# Editing a nanobody against inorganic diphosphatase

The target is inorganic diphosphatase from Nitrosomonadaceae.

Target sequence: MSGPLDSLGSRAESGLVNIIIDTPKGSRNKFKYDEKTQCFRLSRILPAGASFPYDFGSIPMTYAEDGDALDVLVISEVPSFAGCLITGKLIGRISGEQTEKGKTIRNDRLLAVPVTPVNPALFAHIDDLPDGWLKEIEHFFVSYNQAEGREYKPIRHSGPEEADAALTAAKRRYTRHQKP

Starting nanobody, numbered sequentially along the chain: QVQLVESGGALVQPGGSLRLSCAASGFTFSSKQMRWYRQAPGKEREWVAAISKKGNYTTYEDSVKGRFTISRDDARNTVYLQMNSLKPEDTAVYYCAALNIENRETFLSYENRYHWGQGTQVTVSS

The predicted pose of the binder on its target:
């Protein structure tokens, strides 16, 4: 039996995307959707003094190279909650590599801004973020992975066209694997 | 003190063209995303176009895409909106806006996210 989260498509109207939040901004707890129980499971507690800098979630019906749904940070100054559906506009991608015990894989994260009928996207491009905001995000993931015994290296960032291409690729990957 | 002054609004016939200008002062112009909004009588202010800090990325509301072009001249601290193929539906007061991102609390309020100009009237009628 699939729940409502398992039937959501990746794209919303007007070039926007559906994003399911698993871990809200400011949370020291990291949550992950568990398809078997249809609940959000506490998967990790961050070290004291660390918290997620923005809402963190994924796009439904996508399959990233690491085997999970495609990760997205939603740039908003007010937190949501686990299971919240946000309609967002993709503004870019942080491309990175993650190395553990000599094995290196790509670990990219998309960035989005929330959109509602009365509030259009605040930013259209990752380069329009205030100075330092992107560095804060990158420093968080470096530290987050280091605490997990992994080296994370942000390589570069790119704009909404590349983020959309990454989404398209992740949708194709999902279709080929047909997650149960 | 941040100041944005729009100019170039006029009465034009359908199919005509206008170029709006917005002169900016009181902030580092090259560090700011710039936007155009418009407000028709009895309607809410709506986004029209945006241009990135570096001028290398532009976005448009669907109804103006292909007809309107936003550009910036950082040497003159000015943002432009070239409006072609104007329609009666484009009649509105056009506002220039600069994104106010130095105060994170301003992201909580739509009205406070931007520094606004006073607007310039564009009227498209026969």

Every structure and binding outcome here comes from computation, and none from measurement.

## The three CDR loops

The first mutant combines I101Y and F107V in the binder's CDR3 and is predicted to be neutral. It adds an aromatic ring at one position and removes one at another. Neither it nor the starting design can be placed reliably on the target, so no contacts can be assigned. The starting design remains the running best.

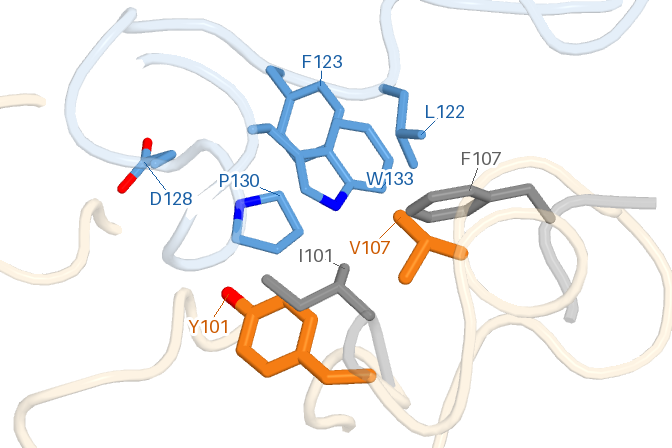
Binder edits I101Y and F107V near target L122, F123 and W133, with the old binder laid onto the new pose, old side chains in gray, new ones in orange and target residues in blue. Each close-up shows one of several predicted models, with close polar atoms joined by dashes; the discussion ignores those that don't recur across predictions.

K53Y, in CDR2, is predicted to bind more weakly and is dropped. A flexible, positive side chain becomes a bulky, neutral ring. The lysine's charge may be useful against this acidic target, but without a dependable pose that is only an inference.

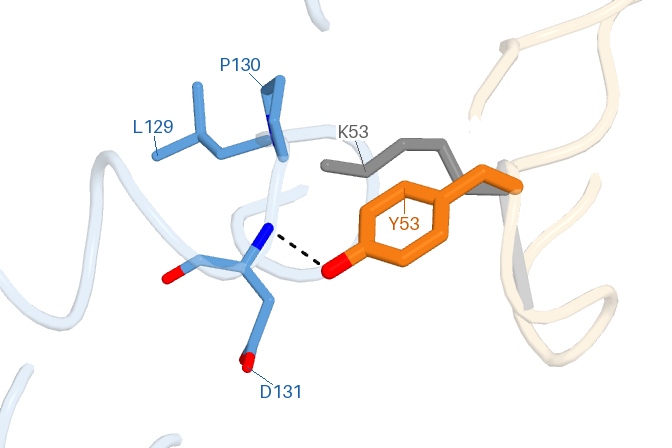
K53Y near target L129, P130 and D131, with the old binder laid onto the new pose.

Combining S52H and Y57K in CDR2 with R104H and F107W in CDR3 is expected to hurt. The edits enlarge positions 52 and 107 and effectively move a positive charge from CDR3 to CDR2. The binding mode stays uncertain, and no single edit can be blamed.

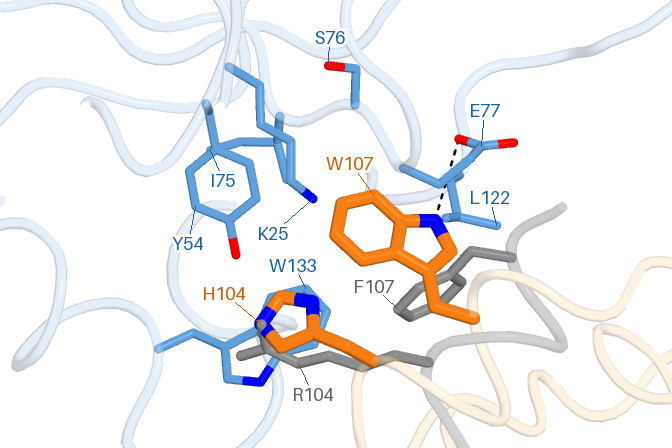
F107W and R104H with target residues including I75, E77, L122 and W133.

A mutant with Q33A in CDR1, K53H and Y57S in CDR2, and F107Y in CDR3 is predicted to be deleterious. It shortens two side chains, largely removes the charge at 53 and adds a hydroxyl at 107. Like K53Y it gives up the lysine, although any of the other edits could be responsible.

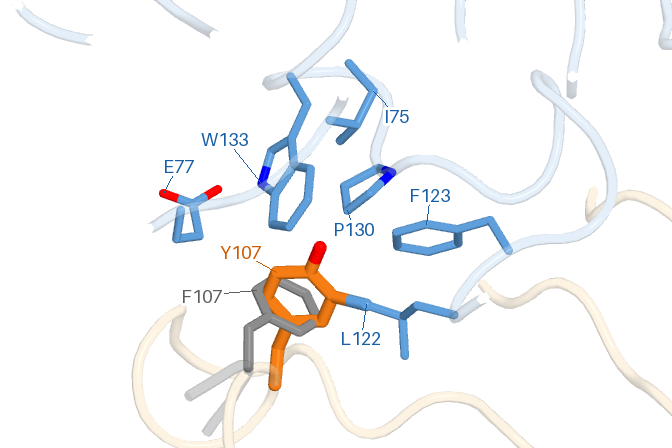
F107Y among target I75, E77, L122, F123 and W133.

With I101R alone, the nanobody is predicted to bind more weakly. No trustworthy contacts explain this. Since tyrosine is tolerated here alongside F107V, the position may accept a large, mostly nonpolar side chain more readily than a charged one.

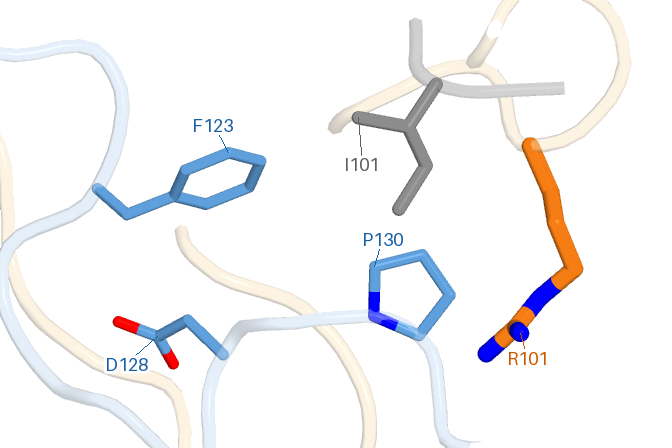
I101R beside target F123, D128 and P130.

Q33H and R35V in CDR1, together with R104K and R113I in CDR3, are expected to hurt. All three arginines lose their guanidinium groups, which are versatile hydrogen-bond donors, and only position 104 stays positive. The complex is too uncertain to show which change matters.

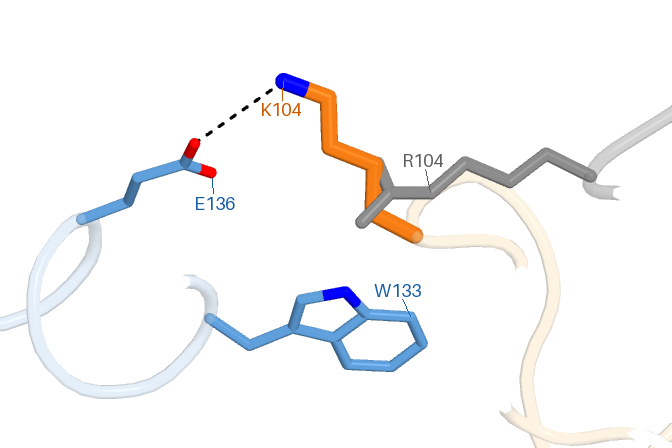
R104K near target W133 and E136, with the old binder superposed on the new pose.

The pair Q33Y and Y110M is predicted to leave binding about the same. CDR1 gains an aromatic side chain while CDR3 loses one, and the nanobody still has no well-defined placement. Neither edit is kept.

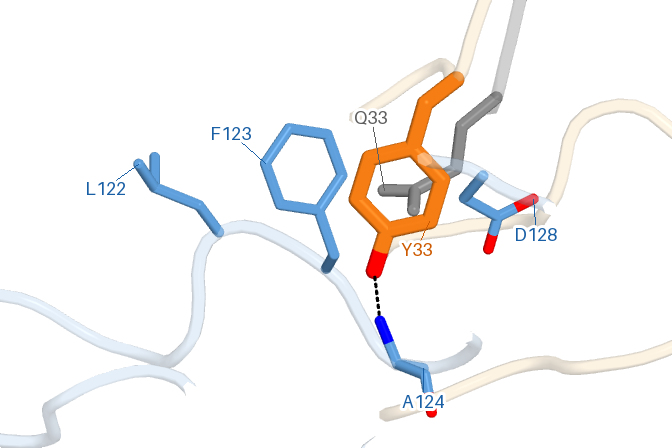
Q33Y with target L122, F123, A124 and D128.

T106S with E111A, both in CDR3, is expected neither to help nor to hurt. Trimming a methyl group and an acidic side chain leaves the pose unresolved, and suggests that neither contributes much in this background.

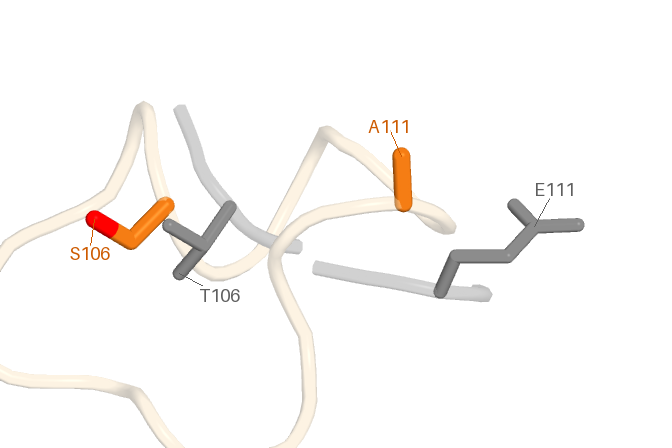
T106S and E111A, with the old binder laid onto the new pose and no target residue near enough to draw.

The mutant carrying R35K, S52K, F107Y and Y110F is predicted to be deleterious. Three edits are conservative, while S52K puts a long, charged side chain in place of a small one. Their effects cannot be separated, and there are no reliable contacts to consult. The starting design is still the running best.

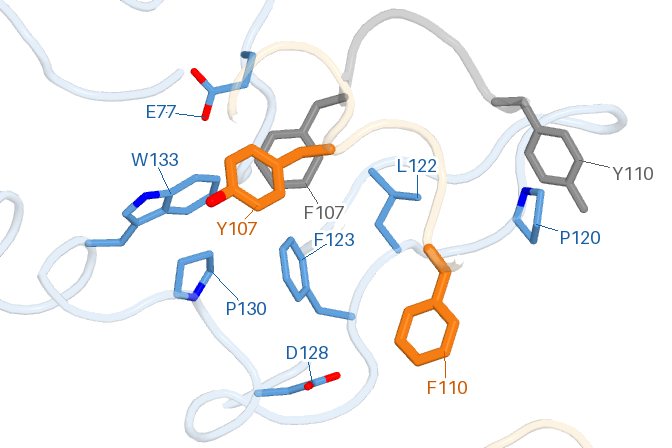
F107Y and Y110F with target residues including E77, P120, L122 and W133.

## The base of CDR3

L99N, near the start of CDR3, is predicted to bind more tightly. The nanobody now adopts a well-defined pose, in which N99 forms a hydrogen bond to the backbone of target L122. Asparagine is close to leucine in size but has an amide that can pair with an exposed backbone group, which plausibly helps fix the loop against the target. L99N is carried forward in the new running best.

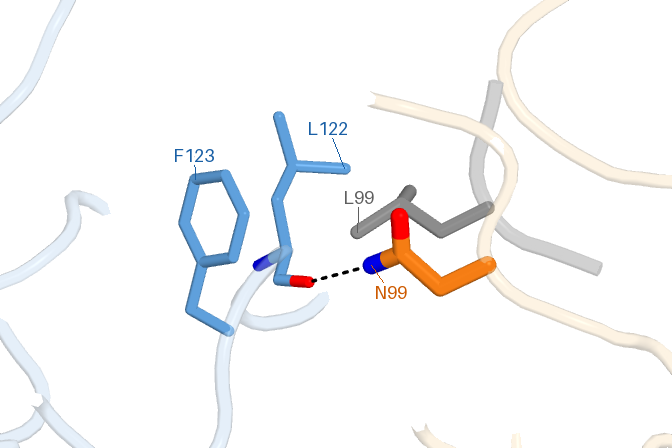
L99N beside target L122 and F123.

## CDR2 and the target segment around H125

N56T is predicted to bind far more weakly. Binder N56 only grazes target H125, yet with threonine the defined pose is lost. So slight a contact does not explain so large an effect. One possibility is that the CDR2 turn needs a backbone conformation that suits asparagine but is difficult for β-branched threonine.

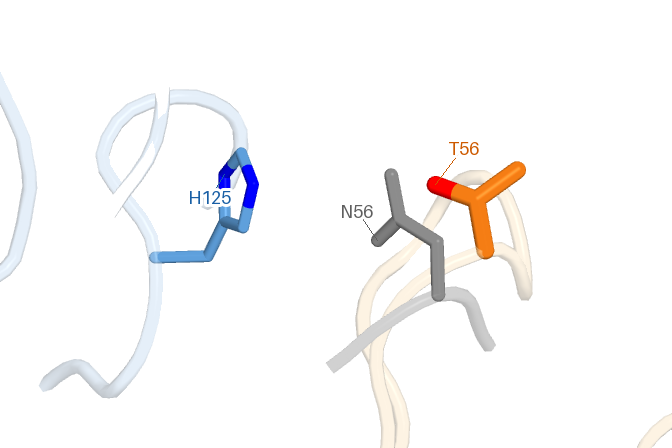
N56T next to target H125.

S52G, K53F and T59M in CDR2, with L108V in CDR3, are expected to hurt severely. In the running best, binder S52 rests against target H125. Binder K53 hydrogen-bonds to the backbone of target D127, and both contacts target D128 and bonds to it through its own backbone. Binder T59 lightly touches target K89 and A124, and binder L108 lies against target E77.

The mutant has no reliable pose. Placing phenylalanine beside two aspartates is a plausible cause, consistent with the weaker predicted binding of every mutant that replaces K53, but the other three edits may contribute.

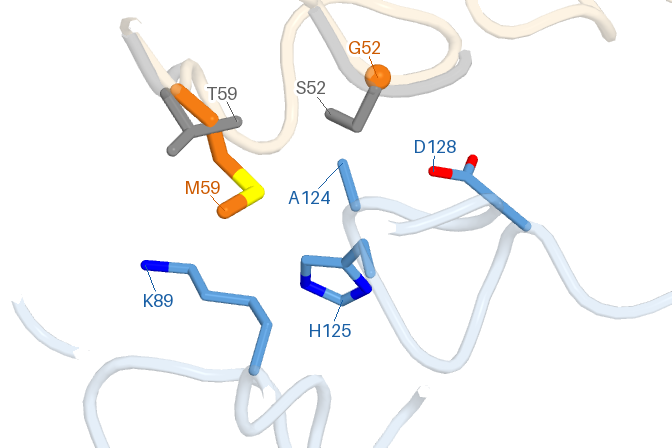
T59M and S52G near target K89, A124, H125 and D128, with the mutant laid onto the earlier design's pose.

## CDR3 and CDR1 facing target E77 and D128

R104P is predicted to be deleterious. Binder R104 lies against target E77 and forms a salt bridge with it, although it also sits near the positive target K25. Proline gives up these interactions and contacts target W133, as binder I101 now does too. Elsewhere, binder F107 leaves target I75 and L122, and binder K54 leaves target D127. These scattered changes suggest that proline reshapes the loop as well as removing a charge. R104 is retained.

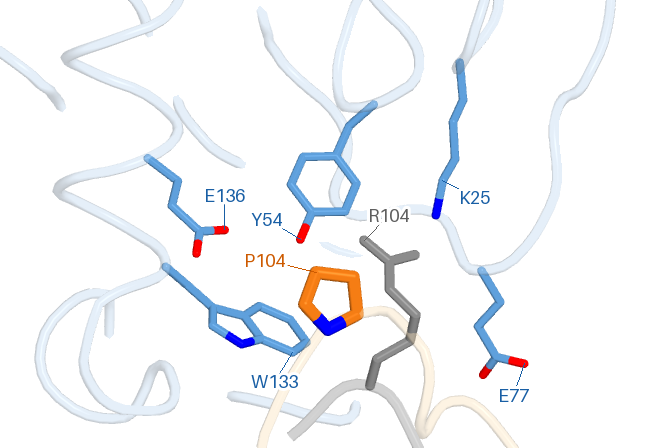
R104P with target K25, Y54, E77, W133 and E136.

Together, Q33E and E102Q are expected to help. Binder Q33 contacts target F123 and D128 and hydrogen-bonds to the latter. E33 bonds instead to the backbone of target A124, staying against D128 despite their like charges. Binder position 102 only brushes target P130, before and after. Binder T59 gains a hydrogen bond to target K89 and binder R104 is no longer close to target K25, while binder R35 loses its packing against target L122.

The gain may reflect a small adjustment of the whole interface, and neither edit can be credited alone. Both join L99N in the running best.

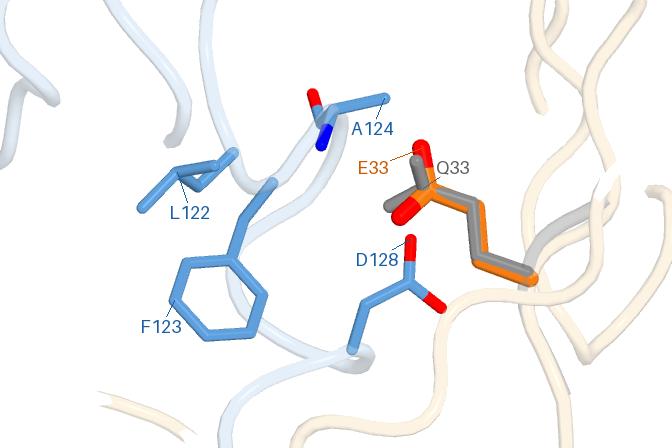
Q33E among target L122, F123, A124 and D128.

L108R is predicted to be neutral. The leucine sits against target E77, whereas the arginine hardly reaches it, and binder R104 loses both its packing and its salt bridge with E77. A positive charge added near an acid thus does not guarantee a new ion pair. The result also suggests that losing this bridge is not the whole explanation for R104P. The running best is unchanged.

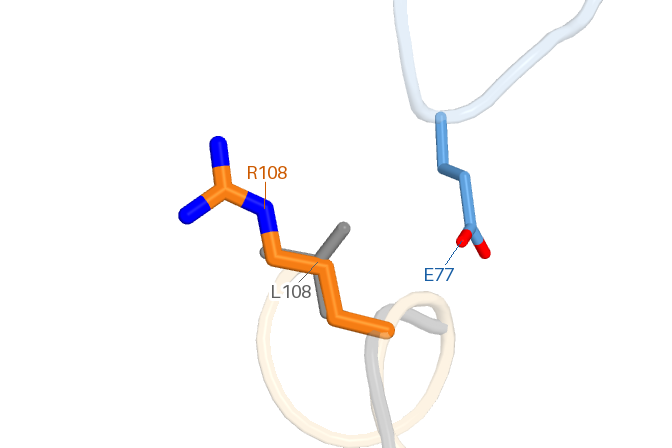
L108R beside target E77.

## The CDR2 and CDR3 contact patches

With Y57V, binding is predicted to be much weaker. The binder's tyrosine spans target A124, H125, P160 and E161, while valine reaches only H125 and P160. The hydrogen bond from binder T59 to target K89 disappears, as do the contacts of binder D62 with target S14 and binder Y114 with target L122. Binder R104 is again near target K25. New packing of binder R35 against target L122 and binder K53 against target D127 does not compensate. The broad ring probably helps seat CDR2 in a way that a short, branched side chain cannot, and Y57 stays.

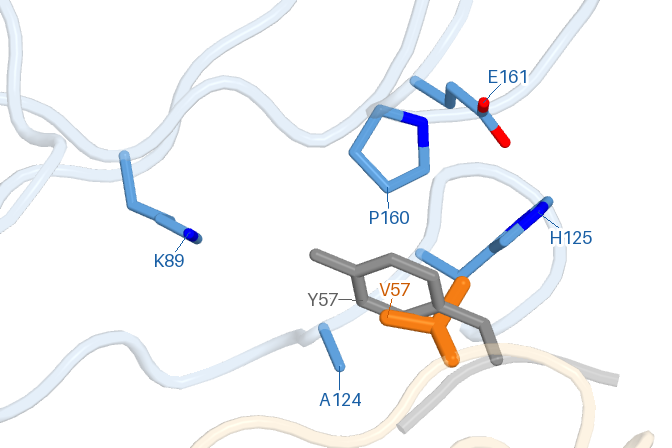
Y57V with target K89, A124, H125, P160 and E161.

The CDR3 mutant N103T, T106Q, L108R and Y110P is predicted to be beneficial. Binder N103 lightly touches target P130 and W133, and T103 keeps only the touch on W133. Positions 106 and 110 make no persistent target contact in either form. R108 preserves the leucine's packing against target E77 and adds a salt bridge to it. Binder Y57 also gains a hydrogen bond to target K89, and binder F107 gains contact with target F123.

Because L108R alone is predicted to be neutral, the gain appears to need at least one of its companions. They may shape the loop so that R108 can reach E77, perhaps through proline's restricted backbone, but no mutant isolates this. All four edits are kept.

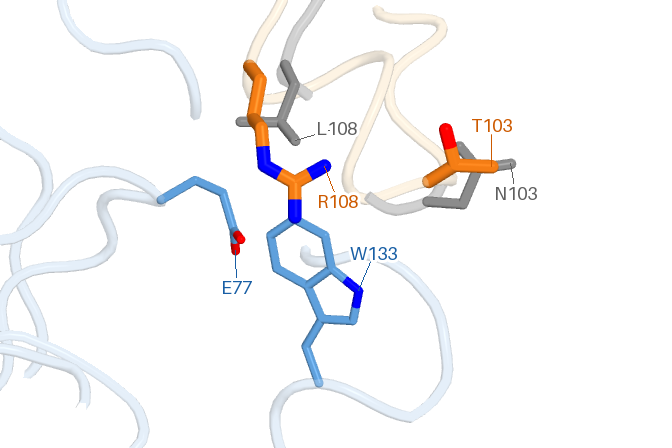
L108R and N103T with target E77 and W133.

## The whole interface

The best design overall carries Q33E, L99N, E102Q, N103T, T106Q, L108R and Y110P. It is predicted to bind far more tightly than the starting nanobody, with a confidently modelled interface.

Final sequence: QVQLVESGGALVQPGGSLRLSCAASGFTFSSKEMRWYRQAPGKEREWVAAISKKGNYTTYEDSVKGRFTISRDDARNTVYLQMNSLKPEDTAVYYCAANNIQTREQFRSPENRYHWGQGTQVTVSS

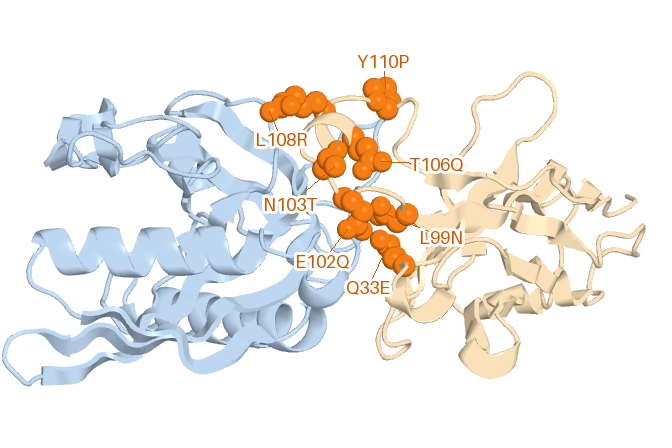
The final complex, with the target in pale blue, the binder in pale orange and side chains that differ from the start as orange spheres.

The predictions favor a binder that covers target L122 and F123 with nonpolar surface while hydrogen-bonding to the nearby backbone. Binder I101 and F107 contact both residues, R113 and Y114 add to the packing around L122, and framework W47 meets target P120. F107 also extends across target I75, S76, E77 and W133. Binder N99 and R35 supply the backbone hydrogen bonds, and the small amide at 99 is the only edit predicted to help on its own.

Around this core, the modelled interface pairs positive side chains with the target's acids: binder K54 with D127, R104 with E77 and E136, and R108 with E77, the last only in a suitable loop context. In CDR2, the predictions favor lysine at 53, asparagine at 56 and a broad aromatic ring at 57, with the hydroxyls of Y57 and T59 bonding to target K89. Binder E33 is accommodated beside target D128, but its bond to target A124 is absent from the final model, so an acid there is not an established requirement.

The edits to avoid, by these predictions, are an aromatic at binder position 53, threonine at 56, valine at 57, arginine at 101 and proline at 104. Residues that scarcely contact the target also deserve care, since they may hold the loops in the shapes that these contacts require.